The target was a putative pterin-4-alpha-carbinolamine dehydratase from Verrucomicrobiaceae. Its site comprised two helical stretches, a strand with its adjoining loop, and the C-terminus.

Target sequence: MAELLEESKVAEHLATLPEWSREGAEIVRVYKFSSYMAGIDFVSQVAHVAEEANHHPDMLVGWRKVTVRLSTHSKGGLTKLDFALAKKVDGLVG

The starting antibody Fv: VH: EVQLVQSGAEVKKPGSSVKVSCKASGGTFRYSSFSWVRQAPGQGLEWMGGINLSLGAINYAQKFQGRVTITADESTSTAYMELSSLRSEDTAVYYCARRRFGPISVYSWGQGTLVTVSS VL: NFMLTQPHSVSESPGKTVTISCTRSSGSIGDYFVYWYQQRPGSAPTTVIYRSNKRPSGVPDRFSGSIDSSSNSASLTISGLKTEDEADYYCQSYDGSLGQRVFGGGTKLTVL

Folding the sequences together gives this model.
């Protein structure tokens, strides 16, 4: 069971994710795409990875961009699960 | 089923460039990523770089940064890898590998292209 | 940067089980998916495991993949070995911070 991370651990994990930023109890990345449909394809890929991990981001689909937000709502903040999923989502762009 | 057909074998002189093609059939070309992987005689697989067509993202292995260029042409469903300033150590079989997006994320591999660099 | 370390060779008798390890030198093996490829002599690689523990269609269920966080390694396990399993096997993983994909050095499987 994942525990709420101390602030120093959050900073440590976030340092390994240079495209992600902290917004309160969440970590956030905006992915930009060559087309609107590329963003939809990305959302579908993220959804499958999230379902496998049983940990789900909030996603906002905009014009040729997708905003991905991760938090562990049951803990009211960030856990190692948020950072693990962020890394896997970043792996989808490679 | 997705098939990848690569361009034919090439013999090149040191200092020249080679551009290898990888034509994909099956599935929507834009919903995939392509990796280029080489294998020198008797050696293991070495990742050179890749392109994610959905995101327009290109990444190169540090070893090849500055010598490799990866591109794609959606109108012909073809990915390309160009390696410049060839040396004898670049003699290898060059593979393209395509990963389809979706719940089944399996790489398909092209047949390989032998590039021989000799004087 | 990280490395994936595999044994150079393994051997086992037909009908037996072999496990090929893939140890990640830095960062967590569990953070990114691991893929396994089989390459028979003179042929292009083919995928036998994707997303760490999934089999593509057509790959026998005697092939399985796993992750061990305590040893920071992935494993390919082949049970009921057959002579046709004799091949080179490569693991591959990803480093999202650098956008890099890394192959292990490969393992030659001999079926005696």
């Amino acid at each position: 069971m994942a525990e709420l991370l101390e602030e120093s651990k959050v900073a440590e994990h976030l340092a390994t994710l240079p495209e992600w930023s902290r917004e309160g109890a969440e970590i956030v990345r905006v992915y930009k795409f060559s087309s609107y449909m590329a963003g939809i394809d990305f959302v579908s890929q993220v959804a499958h990875v999230a379902e496998e991990a049983n940990h789900h981001p909030d996603m906002l689909v905009g014009w040729r961009k997708v905003t991905v937000r991760l938090s562990t709502h049951s803990k009211g903040g960030l856990t190692k699960l948020d950072f693990a999923l962020a890394k896997k989502v970043d792996g989808l762009v490679g | 089923e997705v098939q990848l057909v690569q361009s034919g074998a090439e013999v090149k002189k040191p200092g020249s460039s080679v551009k290898v093609s990888c034509k994909a059939s099956g599935g929507t070309f834009r919903y995939s990523s392509f990796s280029w992987v080489r294998q020198a005689p008797g050696q293991g697989l070495e990742w050179m770089g890749g392109i994610n067509l959905s995101l327009g993202a290109i990444n190169y292995a540090q070893k090849f940064q500055g010598r490799v260029t990866i591109t794609a042409d959606e109108s012909t469903s073809t990915a390309y890898m160009e390696l410049s300033s060839l040396r004898s150590e670049d003699t290898a079989v060059y593979y393209c590998a395509r990963r389809r997006f979706g719940p089944i994320s399996v790489y398909s591999w092209g047949q390989g292209t032998l590039v021989t660099v000799s004087s | 940067n990280f490395m994936l370390t595999q044994p150079h060779s393994v051997s086992e008798s037909p009908g037996k089980t072999v496990t090929i390890s893939c140890t990640r030198s830095s960062g967590s093996i569990g953070d990114y998916f691991v893929y396994w490829y089989q390459q028979r002599p003179g042929s292009a690689p083919t995928t036998v495991i994707y997303r760490s523990n999934k089999r593509p269609s057509g790959v026998p269920d005697r092939f399985s993949g796993s992750i061990d966080s305590s040893s920071n390694s992935a494993s390919l396990t082949i049970s009921g070995l057959k002579t046709e399993d004799e091949a080179d096997y490569y693991c591959q993983s990803y480093d999202g911070s650098l956008g890099q994909r890394v192959f292990g050095g490969g393992t030659k499987l001999t079926v005696l």

All structures and outcomes described here were computed, and none was tested experimentally. Binder residues carry the prefix HC (heavy chain) or LC (light chain), unprefixed residues belong to the target, and numbering is sequential along each chain.

The first variant combined HC L55F with HC S105D, and its predicted engagement with the target intensified over that of the starting design. In CDR-H2, the leucine had rested against F33 and V93; the larger phenylalanine kept both and reached F42. In CDR-H3, the aspartate grazed Q45 and L92, where serine had made no lasting contact, and HC R99 gained a hydrogen bond to the G94 backbone. Fuller aromatic packing may have helped, but neither substitution was tested alone. Both passed into the running best.

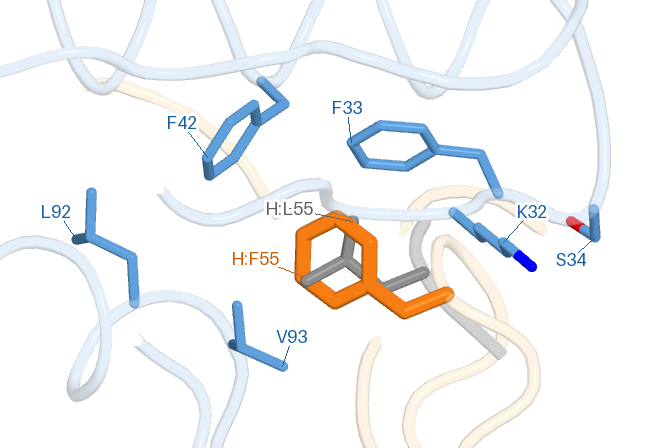
HC L55F is shown near F33, F42 and V93, with the old side chain gray, the new one orange and target residues blue. The close-ups each come from a single predicted structure, whose polar contacts are dashed; the text follows the consensus of the predictions, so the two can differ.

Benchmarked against the running best, the LC D31V variant ranked far lower for predicted binding. The CDR-L1 aspartate had lain against K87 and formed a salt bridge with it. Valine cannot pair with a charge, which probably explains the loss, although the variant could not be placed reliably on the target.

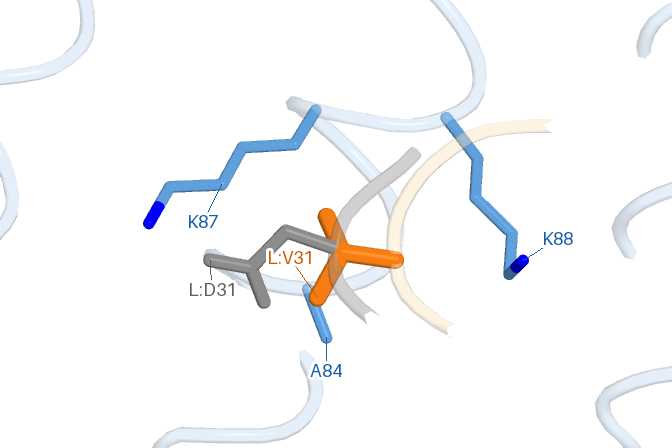
LC D31V is shown with A84, K87 and K88.

HC R30S brought essentially no change in predicted engagement and was not kept. In CDR-H1, the arginine had only brushed S35, and the serine brushed S34. HC P103 lost its packing against H48, at no evident net cost.

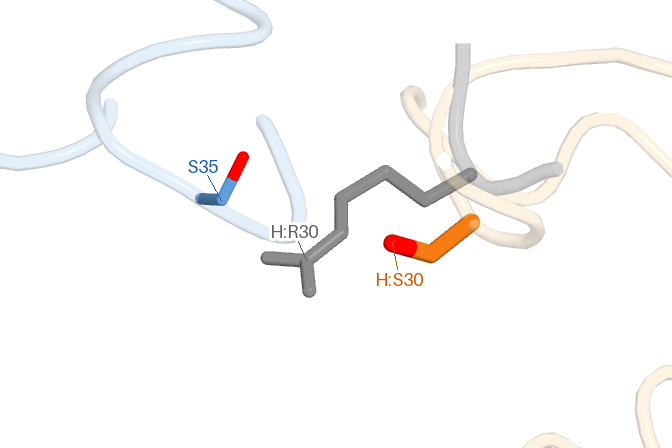
HC R30S is shown beside S35.

With HC Y31F, modelled engagement remained steady. The CDR-H1 tyrosine had leaned on M37 and A38, whereas phenylalanine met only A38. The hydroxyl and the M37 contact seemed to contribute little, and the running best stood.

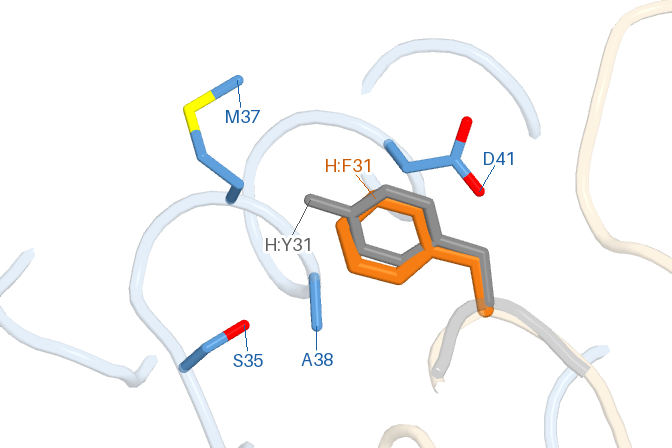
HC Y31F is shown with M37, A38 and D41.

The variant pairing HC S54R with LC G30N ranked below the running best for predicted binding. The CDR-H2 arginine preserved the serine's backbone hydrogen bonds to S34, added packing against F33, A38 and F42, and hydrogen-bonded to Q45. The CDR-L1 asparagine kept the glycine's backbone bond to K88. These contacts did not explain the decline; partly burying a charge may have been costly, but the two effects could not be separated.

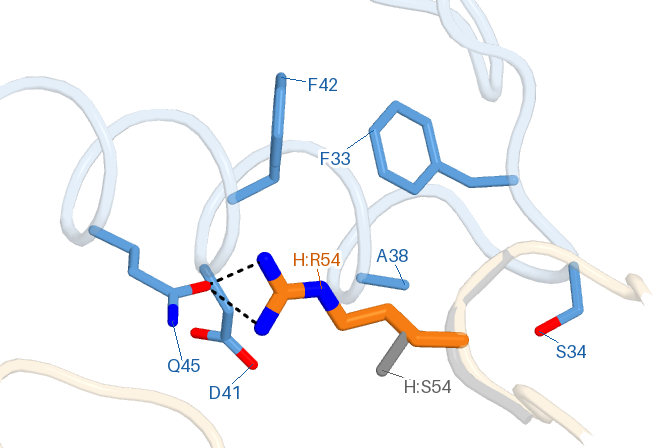
HC S54R is shown among F33, S34, A38, F42 and Q45.

The computed outcome of HC G102S was no appreciable change, so glycine stayed. Both residues at this CDR-H3 position bonded to Q45 through the backbone, and the serine hydroxyl found no partner on the target.

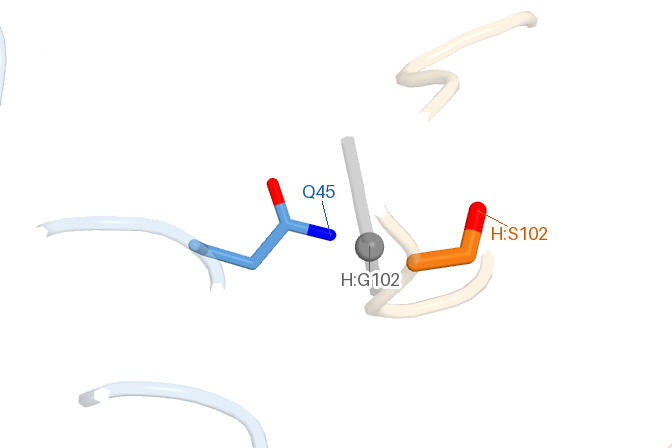
HC G102S is shown beside Q45.

Predicted engagement also held steady with the bulkier HC G102H, which was set aside. The Q45 bond gave way to glancing contacts with D41, S44 and H48, while HC R99 lost its bond to G94 and HC P103 its packing against H48. Why these losses carried no penalty was unclear.

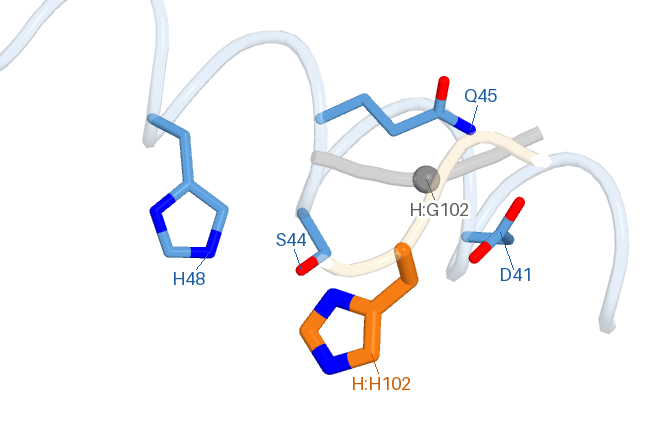
HC G102H is shown with D41, S44, Q45 and H48.

The LC G30D variant ranked about equally with the running best for predicted binding and did not replace it. The hydrogen bond to K88 came from the binder's main chain and survived, while the carboxylate added no salt bridge.

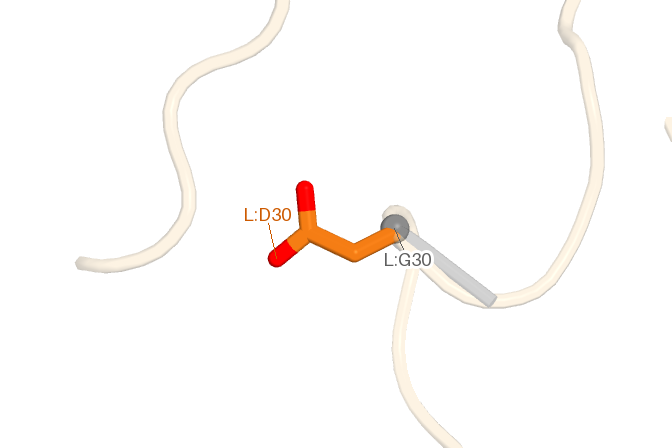
LC G30D is shown with no target residue near enough to draw.

The outcome of LC Y94K was a large loss of predicted engagement. The CDR-L3 tyrosine had covered G91 and G94, whose lack of side chains lets a flat ring approach the backbone. A flexible, charged lysine presumably suited this surface poorly, though the variant's structure was too uncertain to assign contacts.

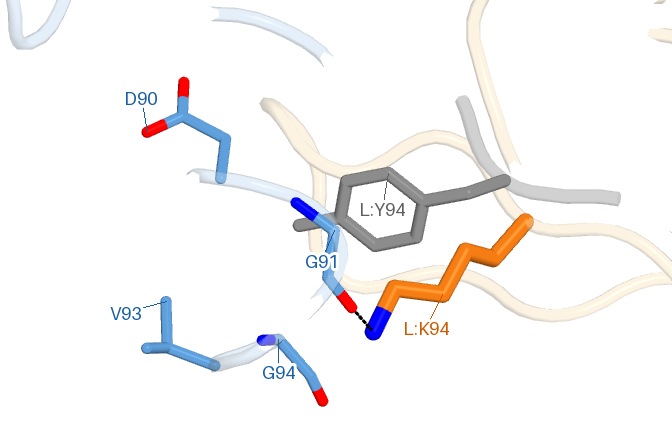
LC Y94K is shown with D90, G91, V93 and G94.

With HC Y31R, predicted engagement intensified. The tyrosine's contacts with M37 and A38 were exchanged for packing and a salt bridge with D41, and HC D105 gained a hydrogen bond to Q45. Since phenylalanine had made no difference here, charge pairing was the likely benefit. This variant became the running best.

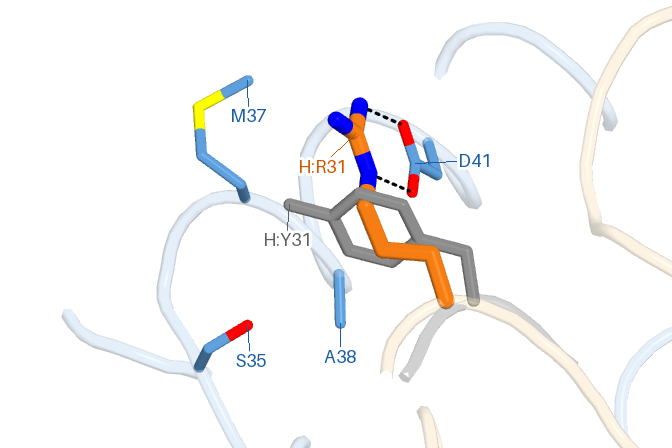
HC Y31R is shown with M37, A38 and D41.

Against the new running best, LC R101K ranked about level for computed binding, and arginine was retained. In CDR-L3 it had hydrogen-bonded to the backbones of G91 and G94, whereas lysine merely skimmed G94. HC R99 also lost its G94 bond. Perhaps a positive charge near the target's C-terminus sufficed.

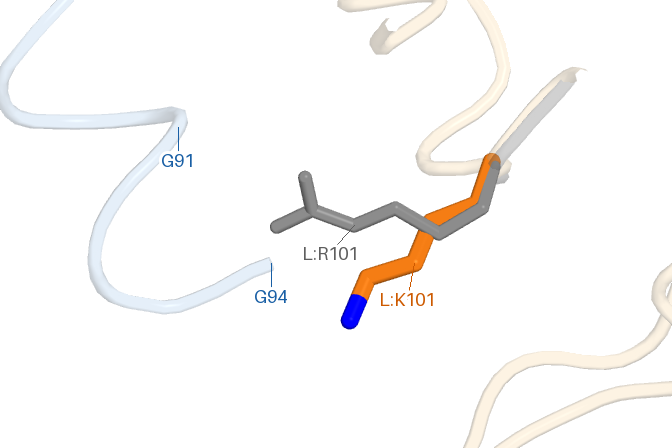
LC R101K is shown with G91 and G94.

HC R31I together with LC Y94T produced a loss of predicted engagement. Isoleucine gave up the salt bridge and scarcely reached D41, and threonine reduced the ring's cover of G91 and G94 to a faint contact with G91. Elsewhere, HC F55 traded K32 for F42, and LC D31 gained packing against A84. Either substitution could have caused the decline, since each removed an apparently useful interaction.

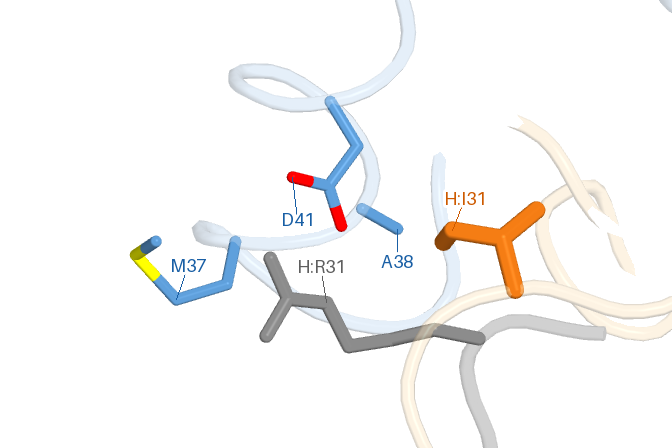
HC R31I is shown with M37, A38 and D41.

The HC F101M variant's modelled engagement strengthened, making it the running best. The CDR-H3 phenylalanine had pressed against L92, whereas methionine touched D41, Q45 and L92 only lightly. A flexible side chain may have fitted more easily, but the contacts alone did not account for the gain.

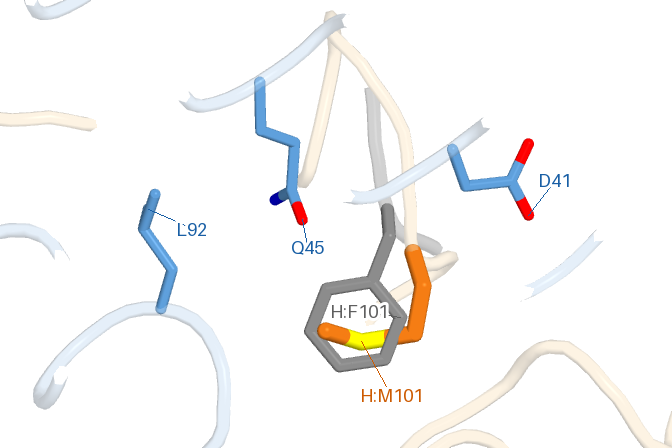
HC F101M is shown with D41, Q45 and L92.

HC S54G ranked on a par with the running best for predicted binding and was not adopted. Glycine preserved the backbone hydrogen bonds to S34, suggesting that the serine side chain was dispensable.

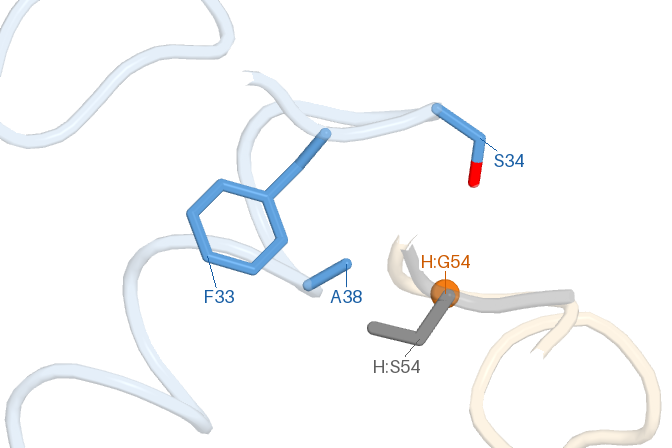
HC S54G is shown with F33, S34 and A38.

The predicted outcome of LC G30E was no real change, and glycine remained. Like aspartate, the longer glutamate kept the backbone bond to K88 without finding a charged partner on the target.

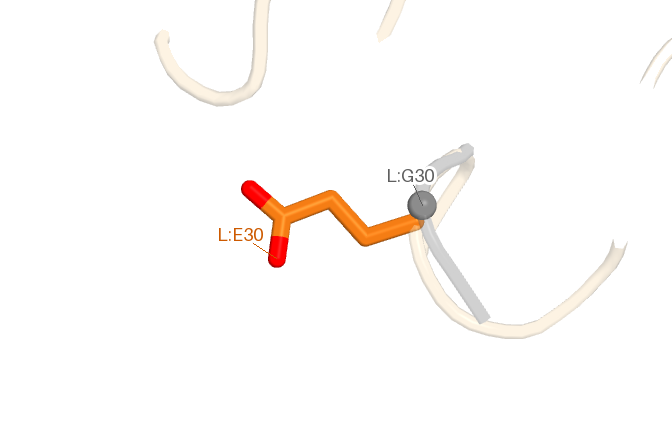
LC G30E is shown with no target residue within drawing range.

When HC R30S was tried again, predicted engagement intensified, and the variant became the running best. The arginine had by then acquired a hydrogen bond to the S34 backbone, which serine replaced with only a light touch, so the contacts offered no explanation. Because the same substitution had been neutral earlier, its effect probably depended on the intervening changes; it may have relieved repulsion from the neighboring HC R31.

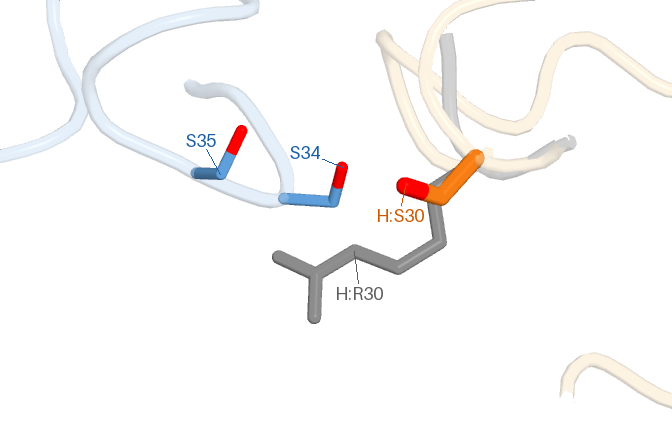
HC R30S is shown with S34 and S35.

Repeated on this running best, HC S54G again ranked about equally for predicted binding and was left out. The S34 bonds persisted, and new packing of HC R31 against A38, HC M101 against F42 and LC R51 against V49 brought no evident advantage.

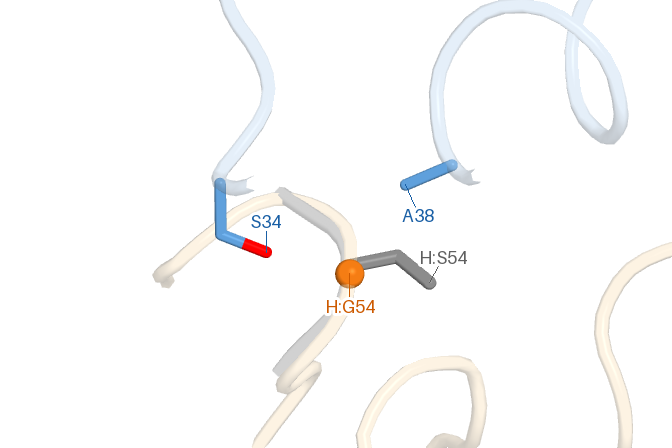
HC S54G is shown with S34 and A38.

The best design overall carried HC R30S, HC Y31R, HC L55F, HC F101M and HC S105D. It ranked far above the start for predicted binding, and its interface was modelled with confidence.

Its sequence: VH: EVQLVQSGAEVKKPGSSVKVSCKASGGTFSRSSFSWVRQAPGQGLEWMGGINLSFGAINYAQKFQGRVTITADESTSTAYMELSSLRSEDTAVYYCARRRMGPIDVYSWGQGTLVTVSS VL: NFMLTQPHSVSESPGKTVTISCTRSSGSIGDYFVYWYQQRPGSAPTTVIYRSNKRPSGVPDRFSGSIDSSSNSASLTISGLKTEDEADYYCQSYDGSLGQRVFGGGTKLTVL

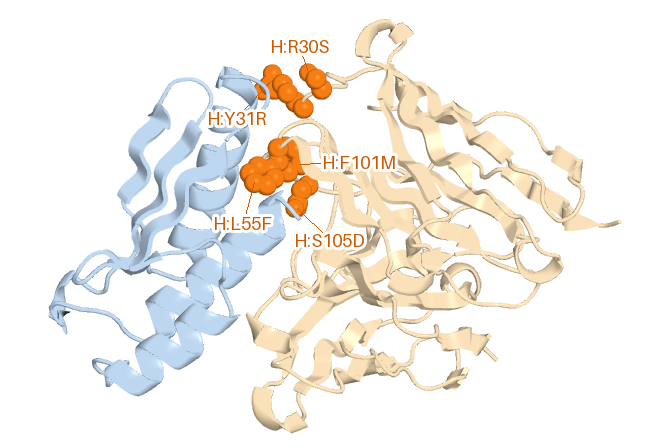
The final complex is shown with the target pale blue, the binder pale orange and the side chains that differ from the start as orange spheres.

Taken together, the predictions favored complementary charges on the helices and aromatic rings on the flat or nonpolar patches: arginine at HC 31 facing D41, aspartate at LC 31 facing K87, and tyrosine at LC 94 over G91 and G94. Phenylalanine at HC 55, against F33 and V93, was supported only jointly with aspartate at HC 105. Methionine was preferred to phenylalanine at HC 101, and serine to arginine at HC 30 once HC R31 and HC M101 were present. The packing of LC F33 against V49 and K88 and the salt bridge from LC K54 to E52 also featured in the interface, but were never varied.

HC 54, HC 102 and LC 30 met the target through their backbones, and no variant with a larger side chain there improved on the running best. The predictions disfavored HC S54R with LC G30N, and HC R31I with LC Y94T, and weighed most heavily against valine in place of the acid at LC 31 or lysine in place of the ring at LC 94.